# Side-chain swaps in a minibinder against bacterial acylphosphatase

The target is bacterial acylphosphatase.

Target sequence: MTRAVEVRVTGEVQGVSFRAYAAREALRLGLVGWVRNEYDGSVLAHLEGPADAVERMLVWCRHGSPAARVHGIDVRDVAATGASDFRVAY

Starting binder sequence: MIKLSRAAKRLFEYGFNIFMLLIRRFLRYAKYYYGDSDDADYARAFAESLFHRYVSIGERLFPDF

Predicted starting complex, target first:
């Protein structure tokens, strides 16, 4: 079953290669979508794929990249966009 | 010189997306030809090493990467 979510990751999550490691994890899990830095210091991501893969990615997001200090995540279900890859947005 | 630094950073960032697409295709190729063999394990480890090299370069050159 396909699930699509938007997740906002808060904490010390910018300038720690979060987006790059997120792209690697999404590739490992077979997810598509995107990830970007937000002006408020958070990281926002769109994750689309099998529901169990989305859940595993959300677990990953609570830990983040090696240098990240994740304080929390906010998740909302969204409509699937039919993305074909996973990209870092700049 | 600041213009060159910004251009280099932008190129490196867009290059990362292309790099990840190539890694994805490489790993699909490895899965198709090697299945669940030791060669497939080597392909995944190689892809991991290339990823870490790319990120390390980004972190060294661009503090906010």
């Amino acid at each position: 079953m396909t699930r699509a979510v938007e997740v906002r990751v808060t904490g010390e999550v910018q300038g720690v290669s979060f987006r790059a490691y997120a792209a690697r994890e999404a590739l490992r899990l077979g997810l598509v979508g995107w990830v970007r830095n937000e002006y408020d210091g958070s990281v926002l991501a769109h994750l689309e794929g099998p529901a169990d893969a989305v859940e595993r990615m959300l677990v990953w997001c609570r830990h983040g990249s090696p240098a990240a200090r994740v304080h929390g995540i906010d998740v909302r279900d969204v409509a699937a966009t039919g993305a074909s890859d996973f990209r870092v947005a700049y | 010189m600041i213009k060159l630094s910004r251009a280099a950073k932008r190129l490196f960032e867009y290059g990362f997306n292309i790099f990840m697409l190539l890694i994805r295709r490489f790993l699909r190729y490895a899965k198709y030809y090697y299945g669940d063999s030791d060669d497939a394990d080597y392909a995944r480890a190689f892809a991991e090493s290339l990823f870490h090299r790319y990120v390390s370069i980004g972190e060294r050159l661009f503090p906010d990467f």

All structures and binding changes described here are computational predictions, not experimental observations.

## The helical face and its charged rim

The first variant combines F16M, R24D and V55A and ranks far worse than the starting design, the initial baseline. Before the swaps, binder F16 rests against target A20, A23 and V88, while binder R24 lies on target L27 and hydrogen-bonds to the S84 backbone. Binder V55 makes only marginal contact. The variant cannot be placed reliably on the target, possibly because every swap trims nonpolar surface.

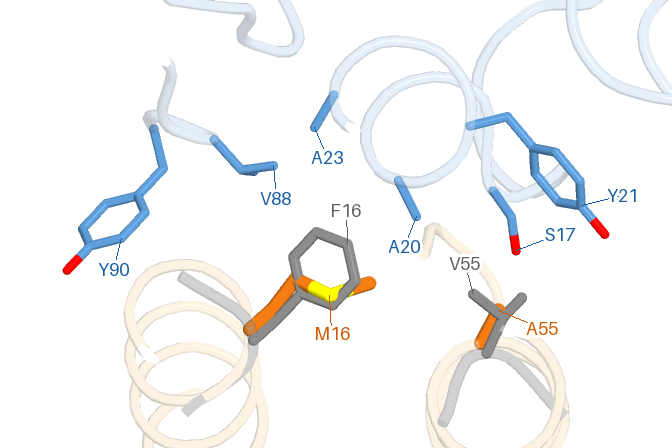
F16M and V55A near target S17, A20, Y21, A23 and V88, with old side chains gray, new ones orange and target residues blue. Only one of the repeated predictions is pictured each time, with dashes for its possible hydrogen bonds; the text counts only contacts that most of the models share.

With E13R, E48L and D64I, the design comes out far behind in the prediction. In the baseline, binder E48 forms salt bridges with target R24 and R28, binder E13 contacts target Y90, and binder D64 grazes target R19. No dependable pose emerges. Removing acids from a binder that faces several arginines plausibly spoils the charge match.

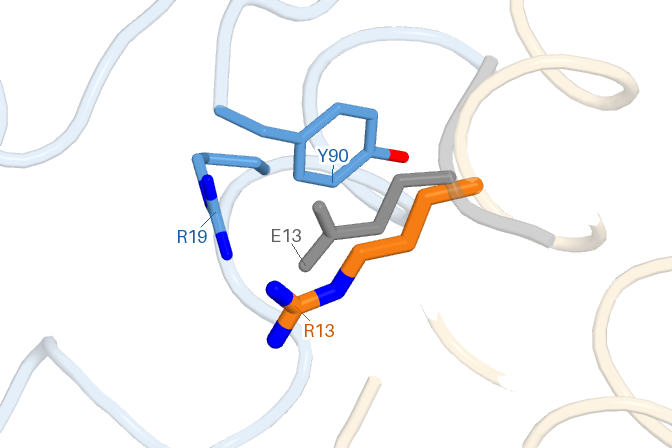
E13R beside target R19 and Y90.

The swaps M20Q, E59P and P63I together score far below the baseline. Binder M20 originally nestles against target A23, R24 and L27, binder E59 hydrogen-bonds to target S17, and binder P63 skims target G15. The new binding mode is uncertain, but glutamine would bring polarity into a packed site, and proline would lose the hydrogen bond and could distort helix 2.

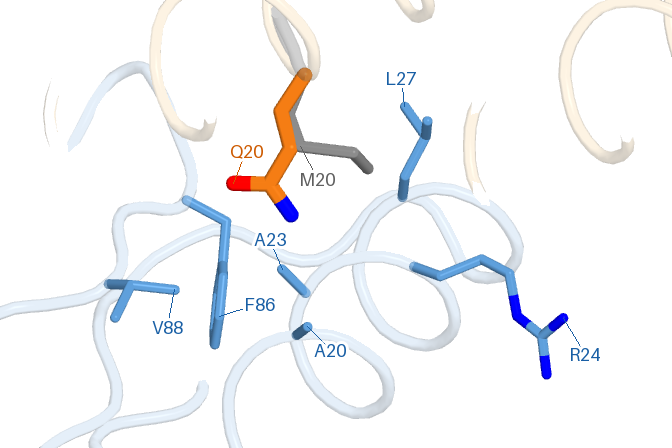
M20Q, overlaid on the baseline pose, among target A23, R24, L27 and V88.

A variant carrying Y14R, L21R and S49R ranks better. Binder L21 hardly reaches target D85, whereas R21 forms a salt bridge with it, despite the like charge of target R87 nearby. Binder R14 gives up the tyrosine's packing on target Y90, and position 49 has no lasting contact before or after. The salt bridge is a plausible source of the gain, though it is not tested alone. All three swaps enter the baseline.

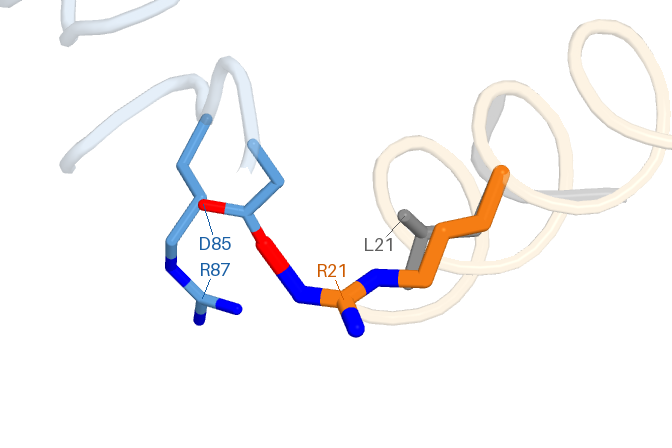
L21R beside target D85 and R87.

## The patch around target A20 and the neighboring loop

The combination of F16V, L27A and E59Q is computed to be highly unfavorable. It replaces the binder ring on target A20, A23 and V88, shortens a leucine that brushes target L27, and neutralizes the partner of target S17. The model finds no convincing placement. Valine may be too short to cover the patch, and it suits a helix relatively poorly.

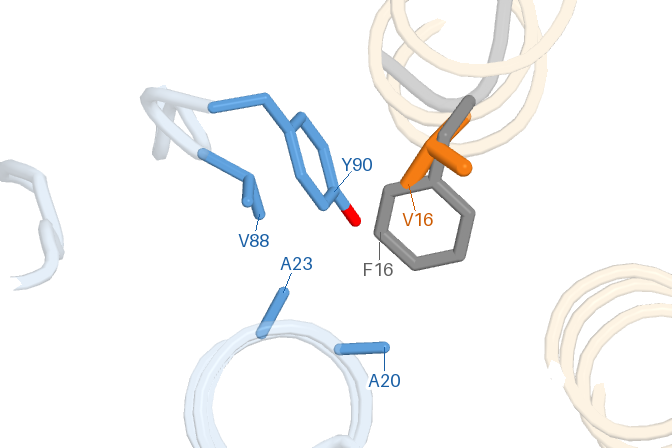
F16V facing target A20, A23, V88 and Y90.

Pairing F16I with F51V is far inferior by the score. In the baseline, binder F51 lies over target A20, Y21 and R24, sharing A20 with binder F16. The variant has no reliable pose. Both replacements remain hydrophobic, which suggests that size or ring shape matters at one or both positions.

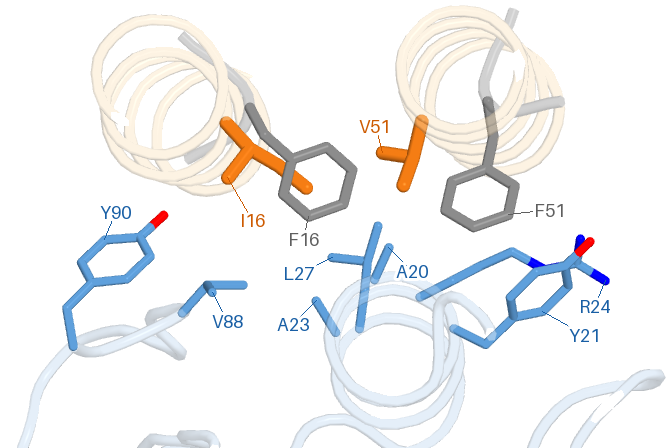
F16I and F51V with target A20, Y21, A23, R24 and V88.

When F16M accompanies D64P and F65I, the design ranks far worse. The baseline's tail meets the target through a hydrogen bond from the D64 backbone to target R19, and through F65 resting on target S17 and A20. Proline could reshape this tail while the other swaps remove rings around target A20, but no trustworthy pose is available to show it.

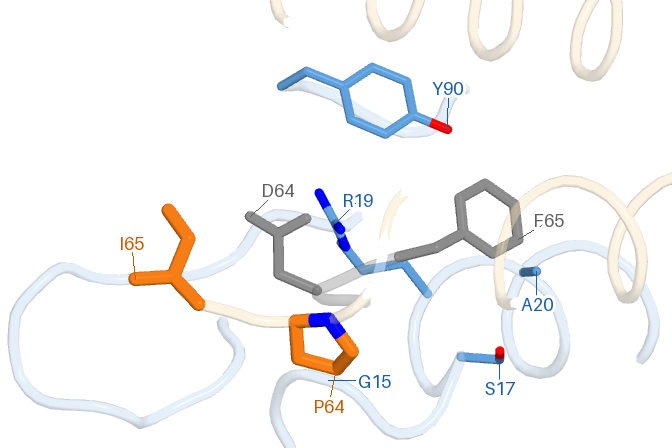
F65I and D64P, overlaid on the baseline pose, near target G15, S17, R19 and A20.

The L27F, E48S and F51I variant scores far below the baseline. Its position on the target is unresolved. Serine cannot reproduce the salt bridges from binder E48 to target R24 and R28, and isoleucine lacks the flat face that binder F51 offers target A20 and Y21. Extra bulk at binder position 27, previously a marginal contact, evidently does not compensate.

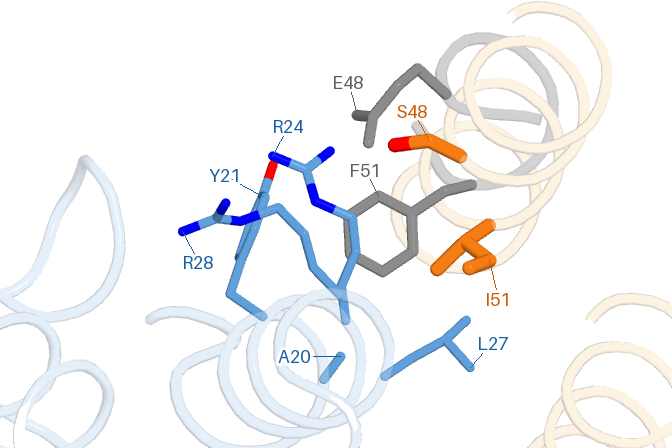
F51I and E48S opposite target A20, Y21, R24 and R28.

Introducing R24I, F51D and E59Y leaves the design far behind in the prediction. The original binder residues contact target L27, the A20 patch and S17, respectively, and their replacements yield no credible complex. Aspartate at position 51 would put a charge on largely nonpolar surface, a likely cost that cannot be separated from the other swaps.

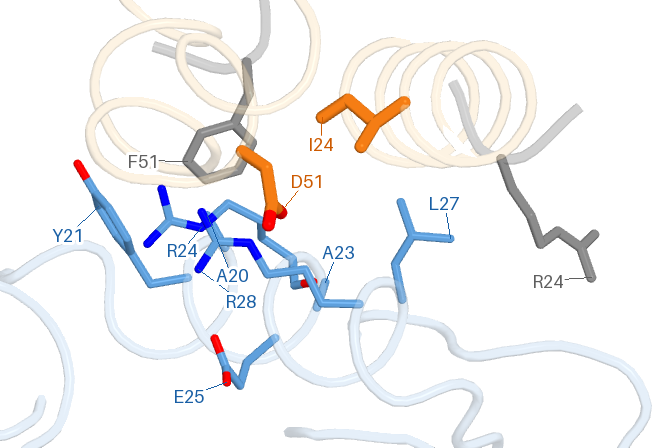
R24I and F51D, overlaid on the baseline pose, with target A20, Y21, R24 and L27.

A variant with F16V, F51G and V55R is far inferior by the score. Both central binder rings disappear, and a long, charged side chain replaces a valine lying just off target S17, A20 and Y21. No pose is well defined. Lost packing, crowding by arginine and a helix loosened by glycine could each contribute.

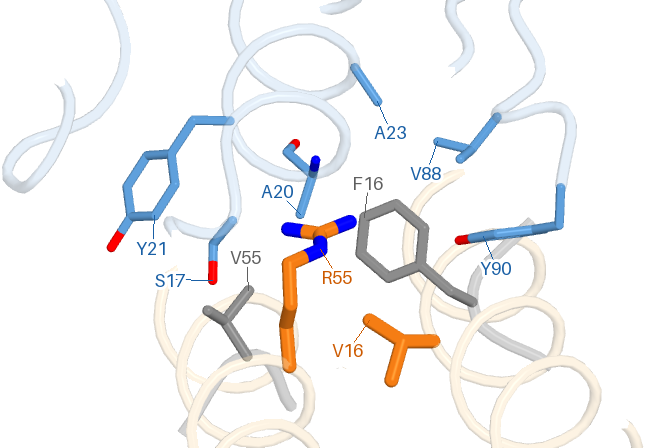
F16V and V55R, overlaid on the baseline pose, near target S17, A20, Y21 and V88.

## The flank along target L27 and V88

Together, R24T and R60L rank worse than the baseline. Binder R24 lies against target L27, which the shorter threonine only grazes, while binder position 60 makes no persistent contact in either form. Binder F16 also loses target A23, and binder E48 loses its salt bridge to target R28. A new hydrogen bond from the binder D64 backbone to target N37 apparently does not offset these losses.

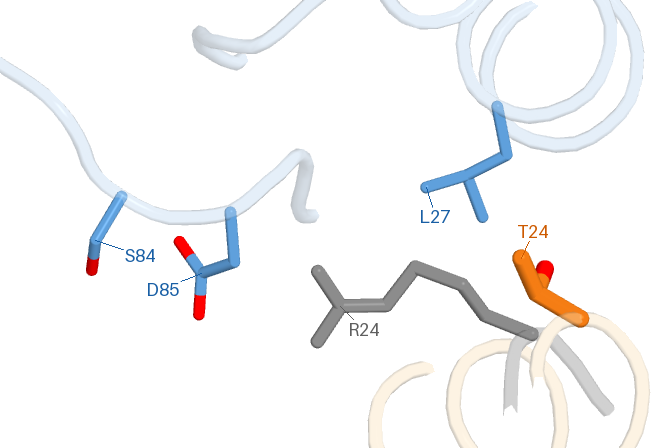
R24T near target L27, S84 and D85.

The pair N17I and F51R is computed to be strongly unfavorable. Binder N17 normally sits against target R87 and V88 and hydrogen-bonds to the V88 backbone, a bond that an isoleucine side chain cannot make. Arginine at binder position 51 would approach target R24 and might be repelled. Both explanations are inferences, since the variant cannot be positioned with confidence.

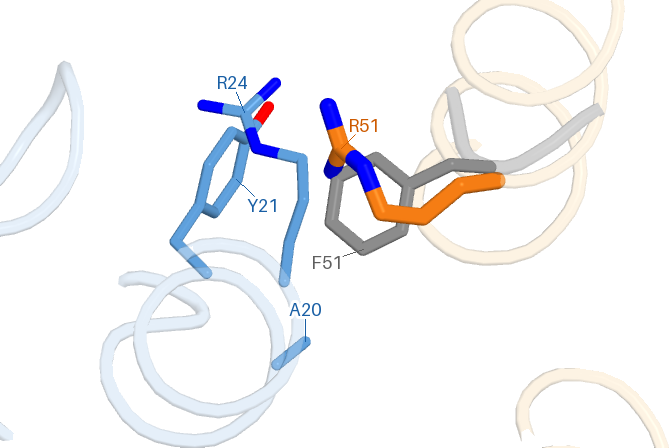
F51R, overlaid on the baseline pose, facing target A20, Y21 and R24.

With I23F and A40D, the design scores far below the baseline. Binder F23 settles against target L27, which isoleucine scarcely reaches, and binder position 40 has no steady partner on the target before or after. The contacts do not explain the drop, and they show that added packing need not mean a better design.

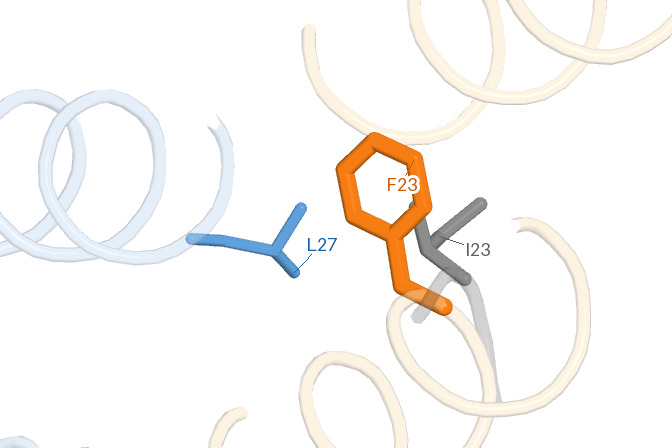
I23F beside target L27.

The variant combining I23K and Y33K comes out ahead in the prediction. Binder position 23 trades a glancing contact with target L27 for one with target R24, and position 33 stays off the interface. Binder F16 loses target A23, and binder E48 loses its bridge to target R28, so the contacts do not account for the gain. Lysine may simply suit these sites if they face solvent. Both swaps join the baseline.

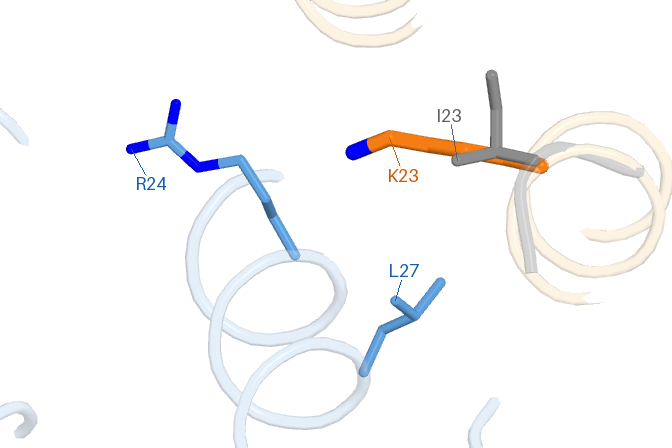
I23K near target R24 and L27.

## The edges at target Y90 and S17

Applying E13Y, N17M and K23E gives a variant that is inferior by the score. Binder Y13 extends beyond target Y90 to A20 and V88, and binder M17 moves onto target A23, L27 and F86, abandoning the hydrogen bond to the V88 backbone. Binder E23 remains marginal. Further contacts appear elsewhere, but binder F16 loses target V88, binder F51 loses target A20, and binder R21 exchanges its salt bridge with target D85 for a hydrogen bond to the F86 backbone. The larger side chains seem to displace more useful interactions.

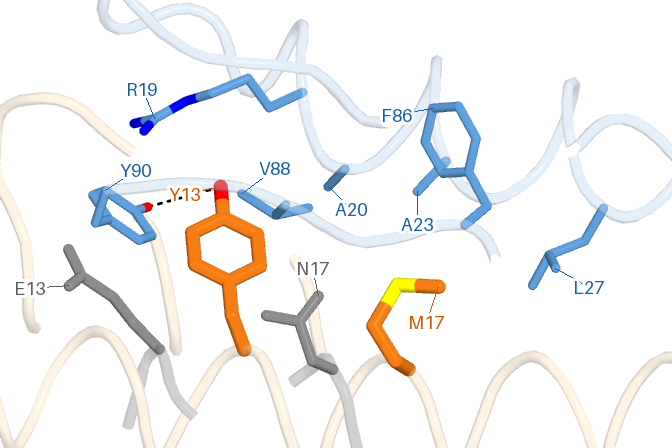
N17M and E13Y among target A20, A23, L27, F86, V88 and Y90.

The swaps E13F, N17Q and F51Y collectively rank far worse. The binder adopts a different pose, with F13 on target G15 and Q17 hydrogen-bonded to the backbone of target Q14. Binder Y51 leaves the A20 patch for target Q14, E38 and Y39. Although N17Q and F51Y are conservative swaps, the set as a whole appears to fit the original site poorly.

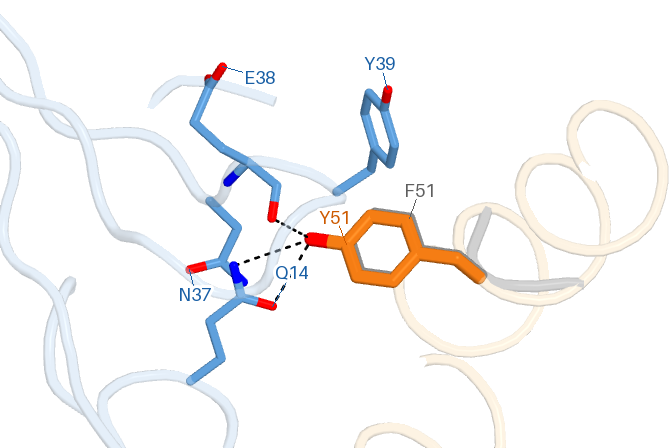
F51Y near target Q14, N37, E38 and Y39, with the baseline binder overlaid on the variant's pose.

A variant bearing K9L, L11I and A40G scores above the baseline. None of these binder positions holds a steady target contact before or after. Nearby, however, binder R10 now leans on target Y90, binder R14 hydrogen-bonds to the same tyrosine, and binder E13 forms a salt bridge with target R19. The benefit is probably indirect, perhaps through a small adjustment of helix 1. All three swaps are carried forward.

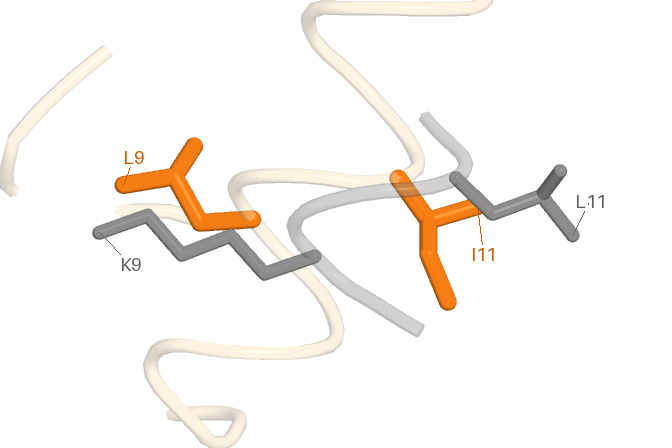
K9L and L11I, with no target residue close enough to be drawn.

Combining F16Y, E59Q and D64Y is computed to be highly unfavorable. In the baseline, binder F16 covers target A20, A23 and V88, binder E59 bonds to target S17, and the binder D64 backbone bonds to target R19. The variant lacks a dependable pose. A hydroxyl may be unwelcome on the nonpolar patch, and the loss of acidic groups may also matter.

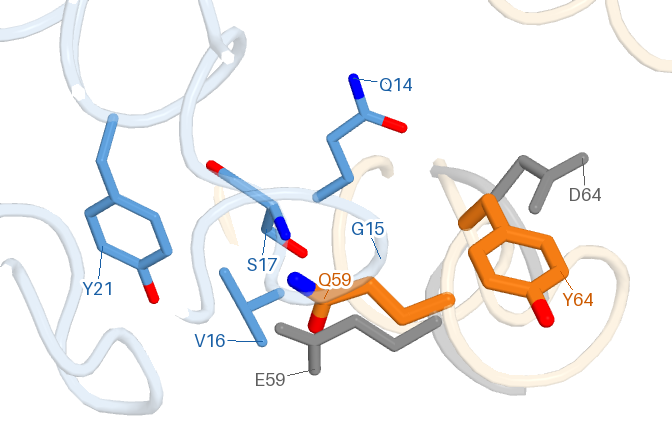
D64Y and E59Q, overlaid on the baseline pose, near target Q14, G15, S17 and Y21.

## The interface as a whole

The best design carries K9L, L11I, Y14R, L21R, I23K, Y33K, A40G and S49R. It ranks far better than the starting design, and its interface is predicted with confidence.

Final binder sequence: MIKLSRAALRIFERGFNIFMRLKRRFLRYAKYKYGDSDDGDYARAFAERLFHRYVSIGERLFPDF

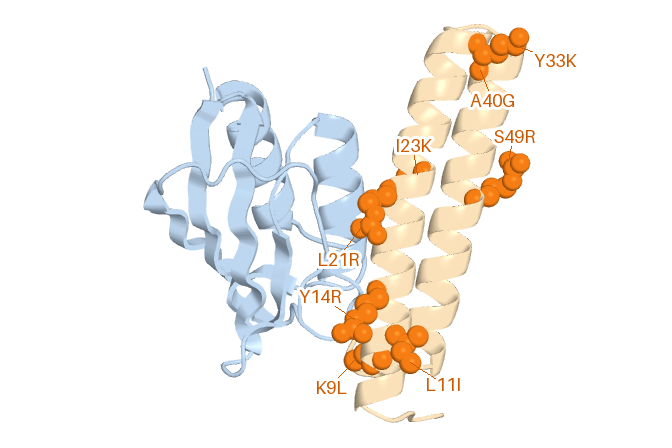
The final complex, with the target pale blue, the binder pale orange and side chains that differ from the start as orange spheres.

The predictions favor a nonpolar center built from binder F16 on target A20, A23 and V88, binder F51 on target A20, Y21 and R24, and binder M20 on target A23 and L27. Every variant that replaces one of these ranks far worse, although each also carries other swaps, so individual contributions remain inferred.

Around that center, the predictions favor hydrogen-bonding partners that fit: asparagine at binder position 17 for the target V88 backbone, and glutamate at 59 for target S17. They also favor complementary charges, with binder E13 facing target R19, binder E48 facing target R24, and binder R21 facing target D85. Long basic side chains line the edges, where binder K23 and R24 lie on target L27 and binder R10 and R14 meet target Y90. The binder's tail, D64 and F65, adds backbone hydrogen bonds to target R19 and S17.

On this evidence, the changes to avoid are shrinking the central rings or making them polar, removing acids that face target arginines, and trading established hydrogen bonds for extra bulk. The predicted gains all come from variants that leave the center residues in place and alter the rim or positions outside the interface.